A surface that mixes acidic side chains with exposed hydrophobic ones asks a binder to cover nonpolar atoms without stranding charges away from water. Such was the site on this target, a glyoxalase/fosfomycin resistance/dioxygenase domain-containing protein from Flavobacteriaceae. All structures and binding effects described here were computed, not measured.

Target sequence: MNSCFHVSLPCKNIEETINYYKNQLESVIGRKTKNWVDINLFGHQLTFVLTENFDFQFPFYSLDDEELPSFHFGVILESDEWENTYDRINSQWMFDTVVKKTFFEDKNGEQNTFIVQDPNGYYIEFKTFRRKDEMFI

Starting minibinder, 92 residues: GLEDYSEEELDAIPGLSEREKELFKKALRALRKLLRAKDPGERKRLRREFKRAARNALAQVLGYYLAHPELQTPEAIKAFVAVKDALREYRQ

Predicted complex (target, then binder):
């Protein structure tokens, strides 16, 4: 694929954000200043911009008896990479997932996902499809 | 567990900034409201509120400690674990 995804988001603290994405999420840190940073999350560009006043409050919704954040971003990984990523992140004693679940089990679109929350309060989802050709059906 | 802390004890934790201490206190207050509520509908709402406050506290304190690993004092770790254990108890 010749393009990649980009999003720009406010953050509360540049160094806390850098250390979370670098150390917890295997992200590569790109350009930075005291007021913003580019982060490579599995090949996609996140830009975090330091702001002094923001409060993100988005509603949750229900799916299969889980309450899920309506606003989140993340990546869809191949299953081996997803499992390796989960195992590494989950091995850290301080780590806790918001959600880890299989959705649509034994149905079209069956997927495994886990969601974490970063120091800014953003929810990041890592997802894999049991069958790759069901991503868009 | 977390319900056994006082706000004074949370304020005294070495290695946390005032922001991180306030996050732990918010989680404690939310837990105490949940523990005192008797109405099933109110308890369901307060459980949701506690879970969100606790997750927010864990996420931000974790970010703080990844930036400042030398500040992971035994007292701070114990409080972090207490919040994590309380969240596990009320996850359902």
């Amino acid at each position: 694929m010749n393009s990649c995804f980009h999003v720009s988001l406010p953050c509360k603290n540049i160094e806390e954000t850098i250390n979370y994405y670098k150390n917890q999420l295997e992200s590569v840190i790109g350009r930075k200043t005291k007021n913003w940073v580019d982060i490579n999350l599995f090949g996609h560009q996140l830009t975090f911009v330091l702001t002094e006043n923001f409060d993100f409050q988005f509603p949750f919704y229900s799916l299969d008896d889980e309450e899920l954040p309506s606003f989140h971003f993340g990546v869809i990984l191949e299953s081996d990479e997803w499992e390796n990523t989960y195992d590494r992140i989950n091995s850290q004693w301080m780590f806790d997932t918001v959600v880890k679940k299989t959705f649509f089990e034994d149905k079209n679109g069956e997927q495994n996902t886990f969601i974490v929350q970063d120091p800014n309060g953003y929810y990041i989802e890592f997802k894999t499809f049991r069958r790759k050709d069901e991503m868009f059906i | 567990g977390l319900e056994d802390y006082s706000e004074e004890e949370l304020d005294a934790i070495p290695g946390l900034s005032e922001r991180e201490k306030e996050l732990f206190k918010k989680a404690l207050r939310a837990l105490r409201k949940l523990l005192r509520a008797k109405d099933p509908g109110e308890r369901k709402r307060l459980r949701r509120e506690f879970k969100r406050a606790a997750r927010n506290a864990l996420a931000q304190v974790l970010g703080y400690y990844l930036a400042h690993p030398e500040l992971q004092t035994p007292e701070a770790i114990k409080a972090f674990v207490a919040v994590k254990d309380a969240l596990r108890e009320y996850r359902q």

The binder's third helix ran from target Phe60 and Glu67, past Gln117 and Pro119, to a target helix bearing Glu16, Asn19, Tyr20 and Gln24. Its fourth helix lay against target Trp93 and Met94, in a loop. Each mutant was made from the template, the best design up to that point, and only an improvement replaced it.

Predicted engagement of the target by the Q60N/F80L mutant waned sharply. Binder Gln60, in the third helix, had rested on target Pro119, and Phe80, in the fourth, on target Trp93 and Met94. Shrinking both may have loosened separate supports, but no reliable complex emerged to show which mattered.

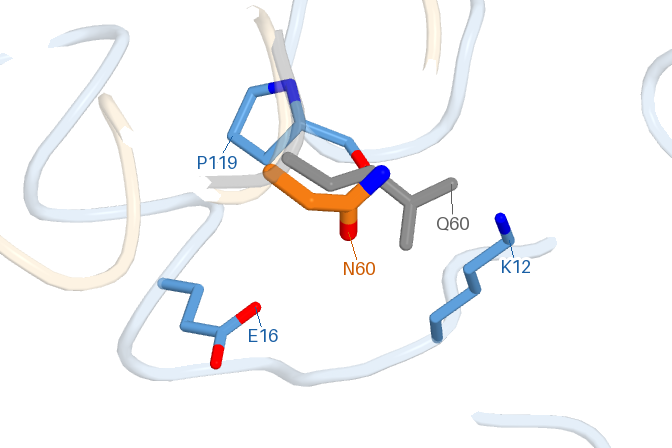
Q60N near target Lys12, Glu16 and Pro119, with the old side chain gray, the new orange and target residues blue. Only one of the repeated predictions is pictured each time, with dashes for its possible hydrogen bonds; a bond that most other predictions lack is treated as absent in the text.

Relative to the template, Q60E/Y64F/A67E made the modelled interaction much weaker. Binder Gln60 had met target Pro119, while Ala67 lay against target Glu16 and Tyr64 grazed it. The mutant could not be placed with confidence, so repulsion between the new carboxylates and Glu16 remained an inference.

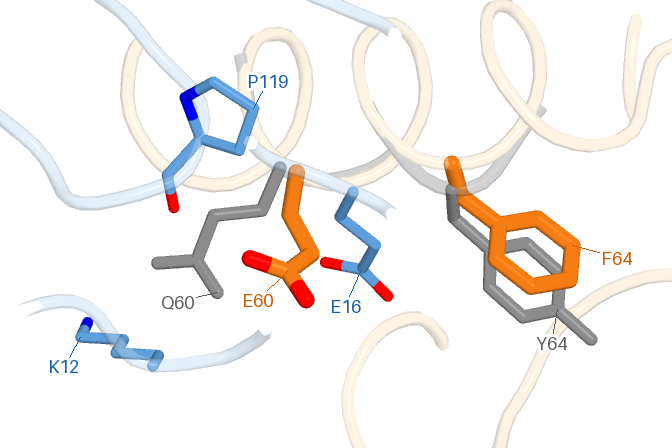
Q60E and Y64F overlaid on the earlier pose, near target Lys12, Glu16 and Pro119.

Mutant A59S behaved in prediction much like the template. The serine, in the third helix, kept alanine's contact with target Gln117 and added a hydrogen bond to the backbone of Asp118, while binder Arg48 lost its packing against target Glu67. The new bond may only have repaid the cost of desolvating a hydroxyl.

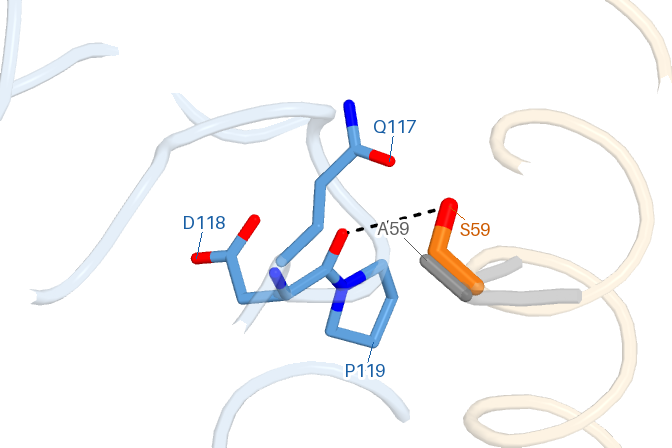
A59S beside target Gln117, Asp118 and Pro119.

Computed engagement by R52F/K84V persisted essentially unchanged. Binder residue 52 left target Phe60 for Gln117 and the stretch from Pro119 to Gly121, and Val84 gave up lysine's hydrogen bonds to the backbone of target Trp93 and Phe95. The binder shifted, perhaps compensating through new salt bridges from its Lys44 and Lys51 to target Glu67 and Asp96, respectively.

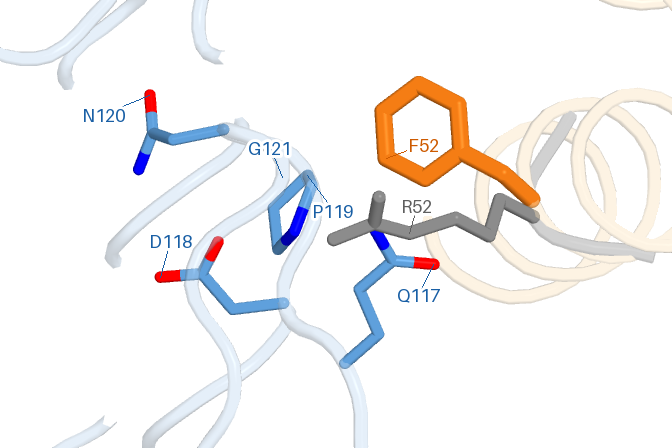
R52F beside target Gln117 through Gly121, with the old binder superposed on the new pose.

R52A/R91S left the predicted interaction neither stronger nor weaker. Binder Arg52 had leaned on target Phe60, and Arg91, in the terminal loop, had paired with target Asp96 and bonded to the Thr97 backbone. Their replacements merely brushed Gln117 and Asp96, suggesting that these arginines brought little net benefit.

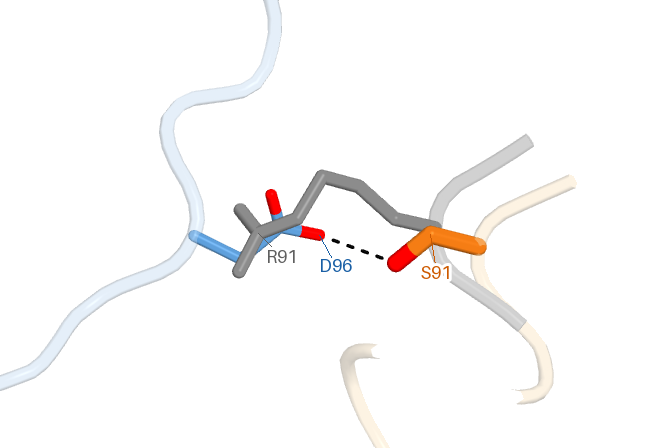
R91S near target Asp96, with the old binder superposed on the new pose.

Mutant L66R was modelled as a severely compromised binder. Leu66, in the binder's third helix, had nestled against target Asn19, Tyr20 and Gln24, whereas arginine yielded no dependable arrangement. A long, charged side chain was probably ill suited to a site that sheltered a compact hydrocarbon.

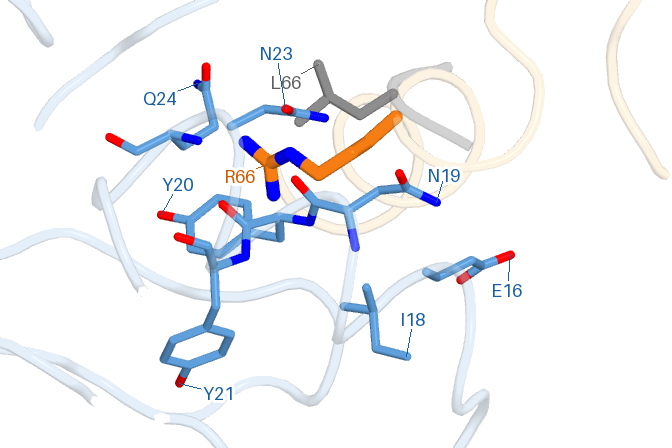
L66R overlaid on the earlier pose, near target Asn19, Tyr20 and Gln24.

Predicted engagement by A67T intensified. Binder Ala67 had touched target Glu16, and threonine extended the contact to Glu15. Its short branch apparently filled space along the target helix, with a neutral hydroxyl compatible with the polar surroundings. This mutant became the template.

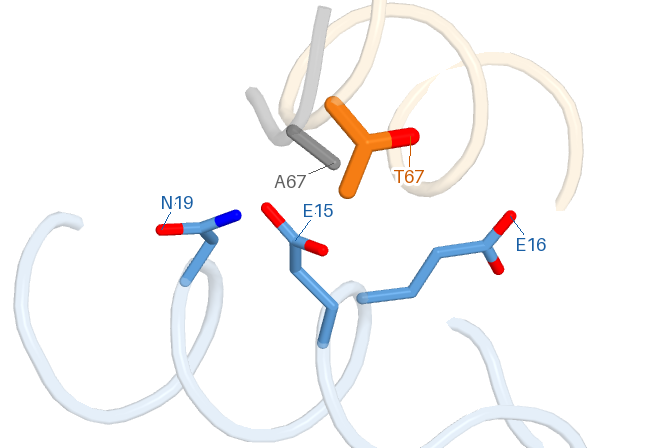
A67T beside target Glu15, Glu16 and Asn19.

Against the new template, L62F/L66F/F80D made the computed interaction far weaker. Binder Leu62 had sat among target Tyr20, Met94 and Phe95, Leu66 against the target helix, and Phe80 on target Trp93 and Met94. No trustworthy pose remained. Crowding by the new rings was a plausible cause, as was a carboxylate facing the hydrophobic loop.

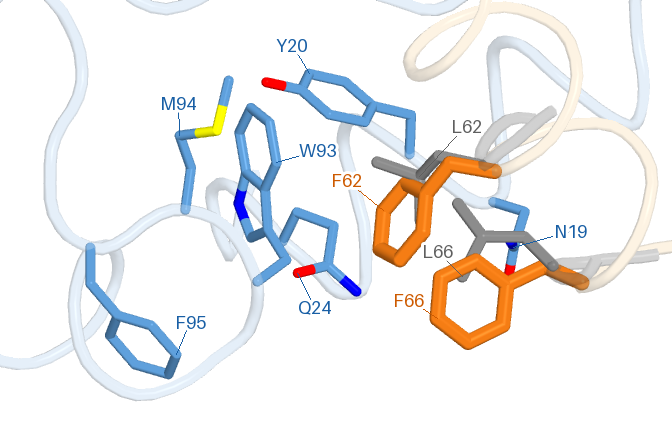
L62F and L66F among target Asn19, Tyr20, Gln24, Met94 and Phe95.

Mutant L62F/L66F/R91M was also predicted to bind far more poorly. Binder Phe80 was retained and the Arg91 salt bridge to target Asp96 removed, yet placement was again uncertain. Since Arg91 had earlier seemed dispensable, suspicion fell on the paired phenylalanines, though neither was tested alone.

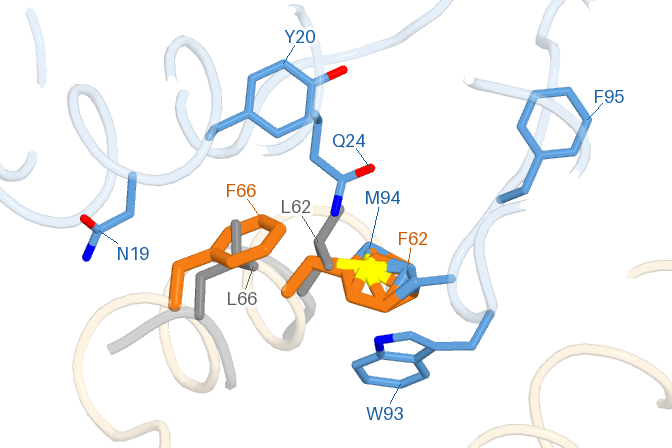
L66F and L62F with target Tyr20, Gln24, Trp93, Met94 and Phe95.

Modelled engagement by Y64F/Y65F increased. In the binder's third helix, residue 64 still only skimmed target Glu16, but Phe65 settled on target Met94, where tyrosine had made no lasting contact. Binder Thr67 gained a hydrogen bond to target Asn19 while losing its packing on Glu16. A less polar ring may have suited the methionine, although the substitutions were not separated. Both were carried forward.

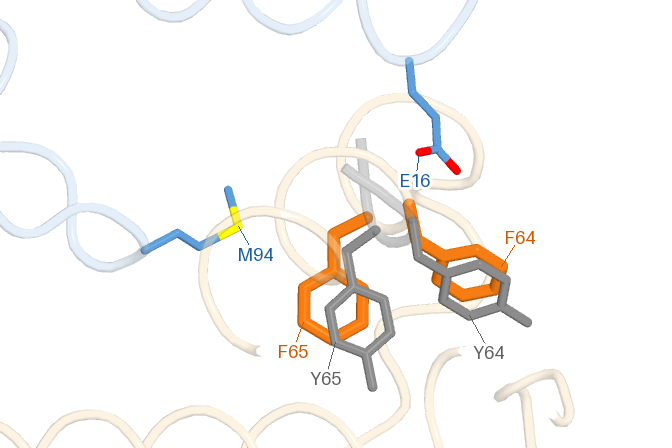
Y65F and Y64F with target Met94 and Glu16.

Relative to that template, D11A/L46K/L62A made the predicted interaction stronger. Binder positions 11 and 46, in the first and third helices, had no persistent target contact before or after. Ala62 kept target Met94 and Phe95 but released Tyr20 and Gln24, and binder Thr67 regained target Glu16. With further contacts lost elsewhere, the interface did not readily explain the gain. All three substitutions entered the template.

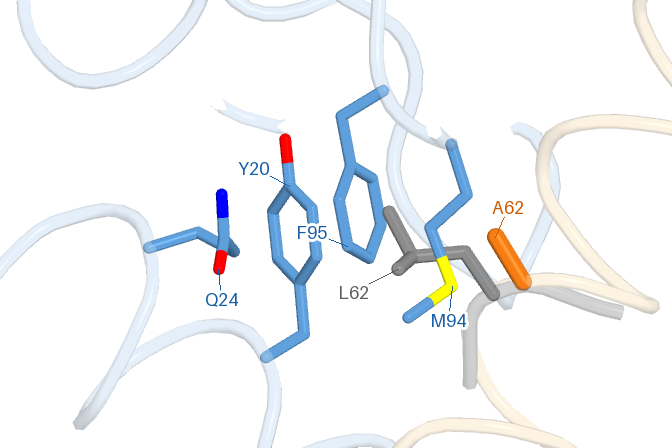
L62A among target Tyr20, Gln24, Met94 and Phe95.

Mutant R52S/Q60V behaved in the calculations as a greatly impaired binder. Ser52 lost target Phe60, and Val60 lay against target Glu16 and Pro119 without the hydrogen bond that glutamine had made to Lys12. The binder shifted, parting its Asn56 and Ala59 from target Gln117. Because other replacements of Arg52 had been tolerated, Q60V was the likelier cause.

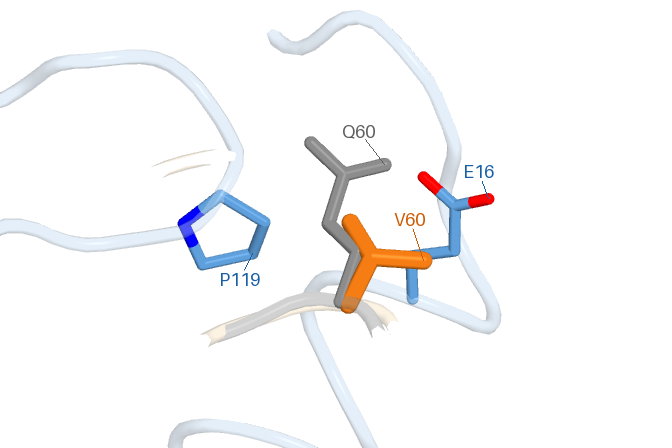
Q60V near target Glu16 and Pro119, with the old binder superposed on the new pose.

Predicted engagement by R52V held about steady. Valine preserved the contact with target Phe60, although binder Ile77 slipped off target Trp93. This single substitution suggested that position 52 needed neither arginine's length nor its charge.

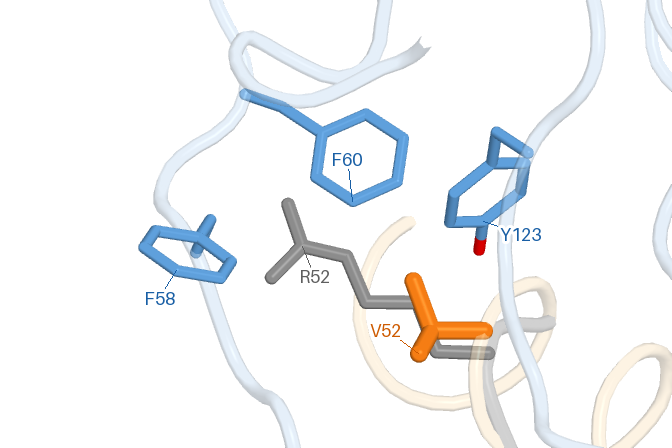
R52V near target Phe58, Phe60 and Tyr123.

R91K made the computed interaction no appreciably stronger or weaker than the template's. By this stage binder Arg91 had no stable partner on the target, and lysine found none either, consistent with a loop position outside the working interface.

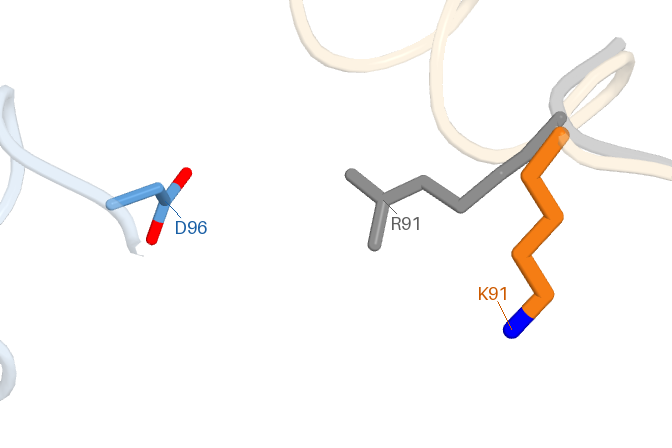
R91K with target Asp96.

Mutant R48N/F80L was predicted to be a poorer binder. Asn48, in the third helix, exchanged a salt bridge with target Glu67 for a hydrogen bond and packing, while Leu80 kept target Trp93 but lost Met94. Reduced coverage of the loop would also fit the earlier Q60N/F80L result, though F80L was never isolated.

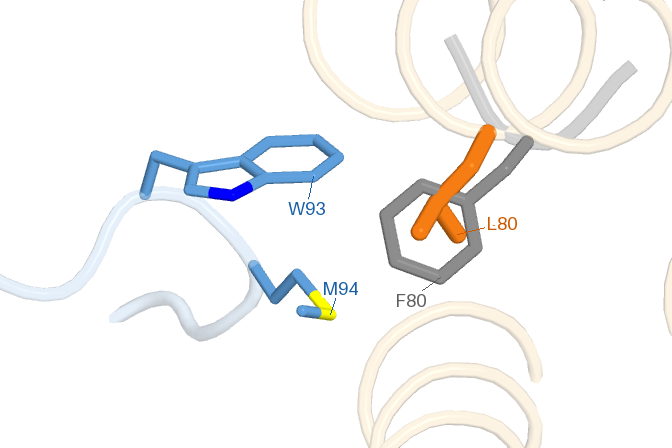
F80L beside target Trp93 and Met94.

Modelled engagement by F80Y remained about the same. Tyrosine preserved the ring's contacts with target Trp93 and Met94 and added a hydrogen bond to the Met94 backbone, while other contacts came and went. The shared aromatic ring seemed to matter more than the hydroxyl, and the template kept Phe80.

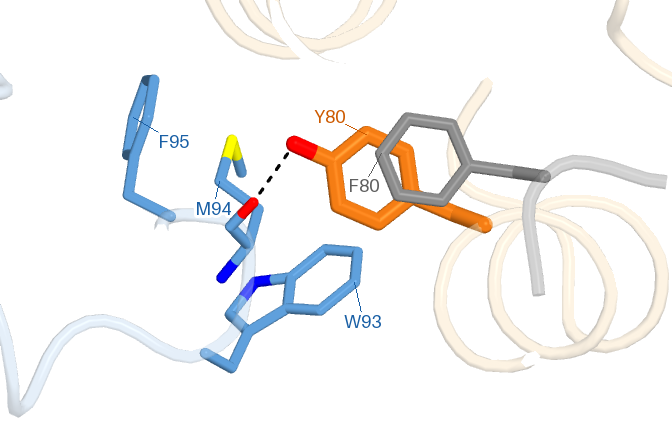
F80Y beside target Trp93, Met94 and Phe95.

R19H/R52A/T67Q made the predicted interaction much weaker. In the binder's second helix, His19 lost arginine's salt bridge to target Glu16 and its hydrogen bond to the Pro119 backbone. Binder Ala52 left target Phe60, and Gln67 still touched target Glu15 and Glu16 but no longer bonded to Asn19. Given the tolerance of position 52, the other substitutions were more suspect.

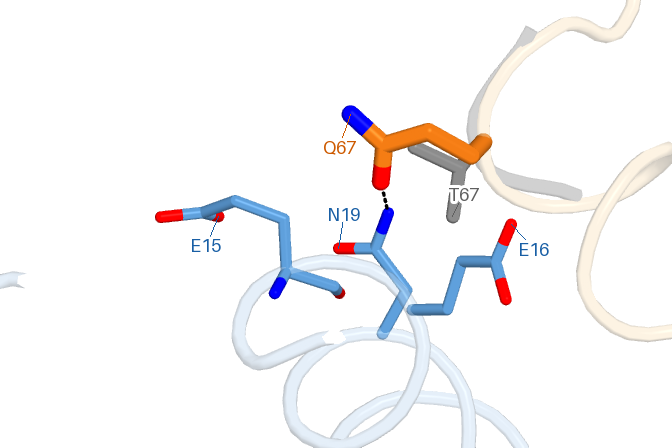
T67Q beside target Glu15, Glu16 and Asn19.

Mutant L23A/R48S/R52A emerged from prediction as an improved binder. Position 23, in its second helix, had no regular target contact in either form. Ser48 surrendered the salt bridge to target Glu67, Ala52 the contact with target Phe60, and binder Gln60 its packing on target Pro119. These losses did not explain the improvement. The mutant became the template.

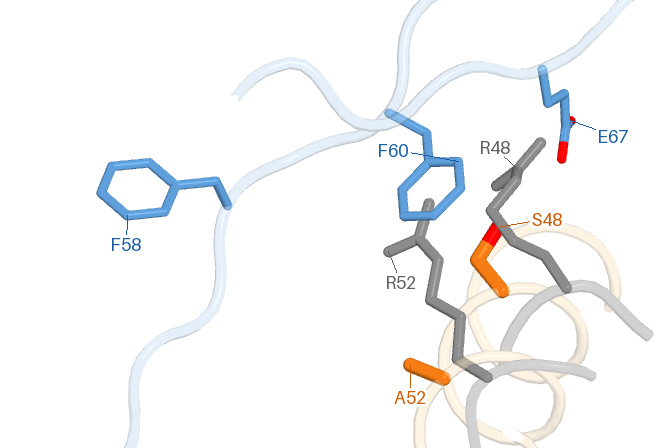
R52A and R48S with target Phe58, Phe60 and Glu67.

Computed engagement by S48R/T67Q fell steeply. Binder Arg48 recovered its salt bridge to target Glu67, and binder Gln67 reproduced threonine's contacts with target Glu15, Glu16 and Asn19, hydrogen bond included. The contacts thus gave no reason for the decline. Both mutants containing T67Q fared badly, perhaps because a flexible glutamine cost more to immobilize, but the returning arginine may have contributed.

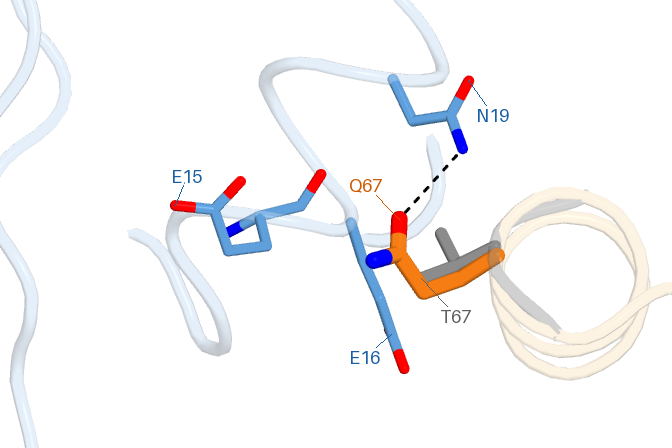
T67Q with target Glu15, Glu16 and Asn19.

The best design overall was the template produced by L23A/R48S/R52A. It carried D11A/L23A/L46K/R48S/R52A/L62A/Y64F/Y65F/A67T, had a confidently modelled interface, and was predicted to bind far better than the starting design.

Final sequence: GLEDYSEEELAAIPGLSEREKEAFKKALRALRKLLRAKDPGERKRKRSEFKAAARNALAQVAGFFLTHPELQTPEAIKAFVAVKDALREYRQ

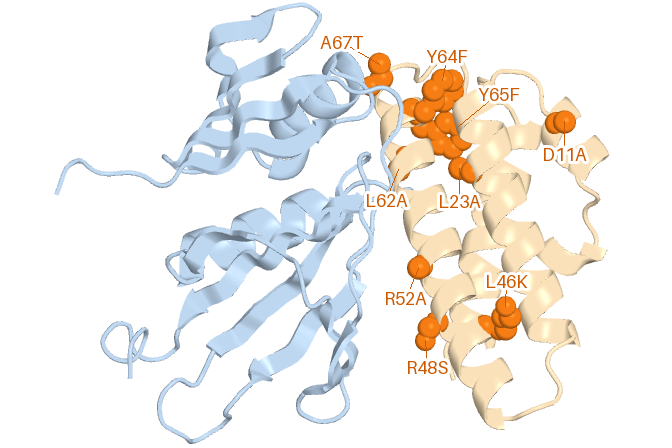
The final complex, with the target pale blue, the binder pale orange and side chains differing from the start as orange spheres.

The predictions favored hydrophobic cover for the target loop from Trp93 to Phe95, supplied by binder Ala62, Phe65, Ile77 and an aromatic ring at 80, either phenylalanine or tyrosine. Against the target helix they favored leucine at binder position 66 and threonine at 67, the only substitution to bring a gain on its own. Polar contacts flanked this core, from binder Arg19 to target Glu16 and from binder Asn56 to target Gln117, and every improved design kept Gln60. Binder positions 48 and 52 could be small, and 91 needed no arginine.

The predictions disfavored arginine at binder position 66 and, within combined mutants, paired phenylalanines at 62 and 66, replacement of Gln60 or Arg19, glutamate or glutamine at 67, and leucine or aspartate at 80. Extra hydrogen bonds and peripheral salt bridges brought no dependable gain. As modelled, this target was best served by compact side chains at 62, 66 and 67, with aromatic rings beside them to cover its hydrophobic loop.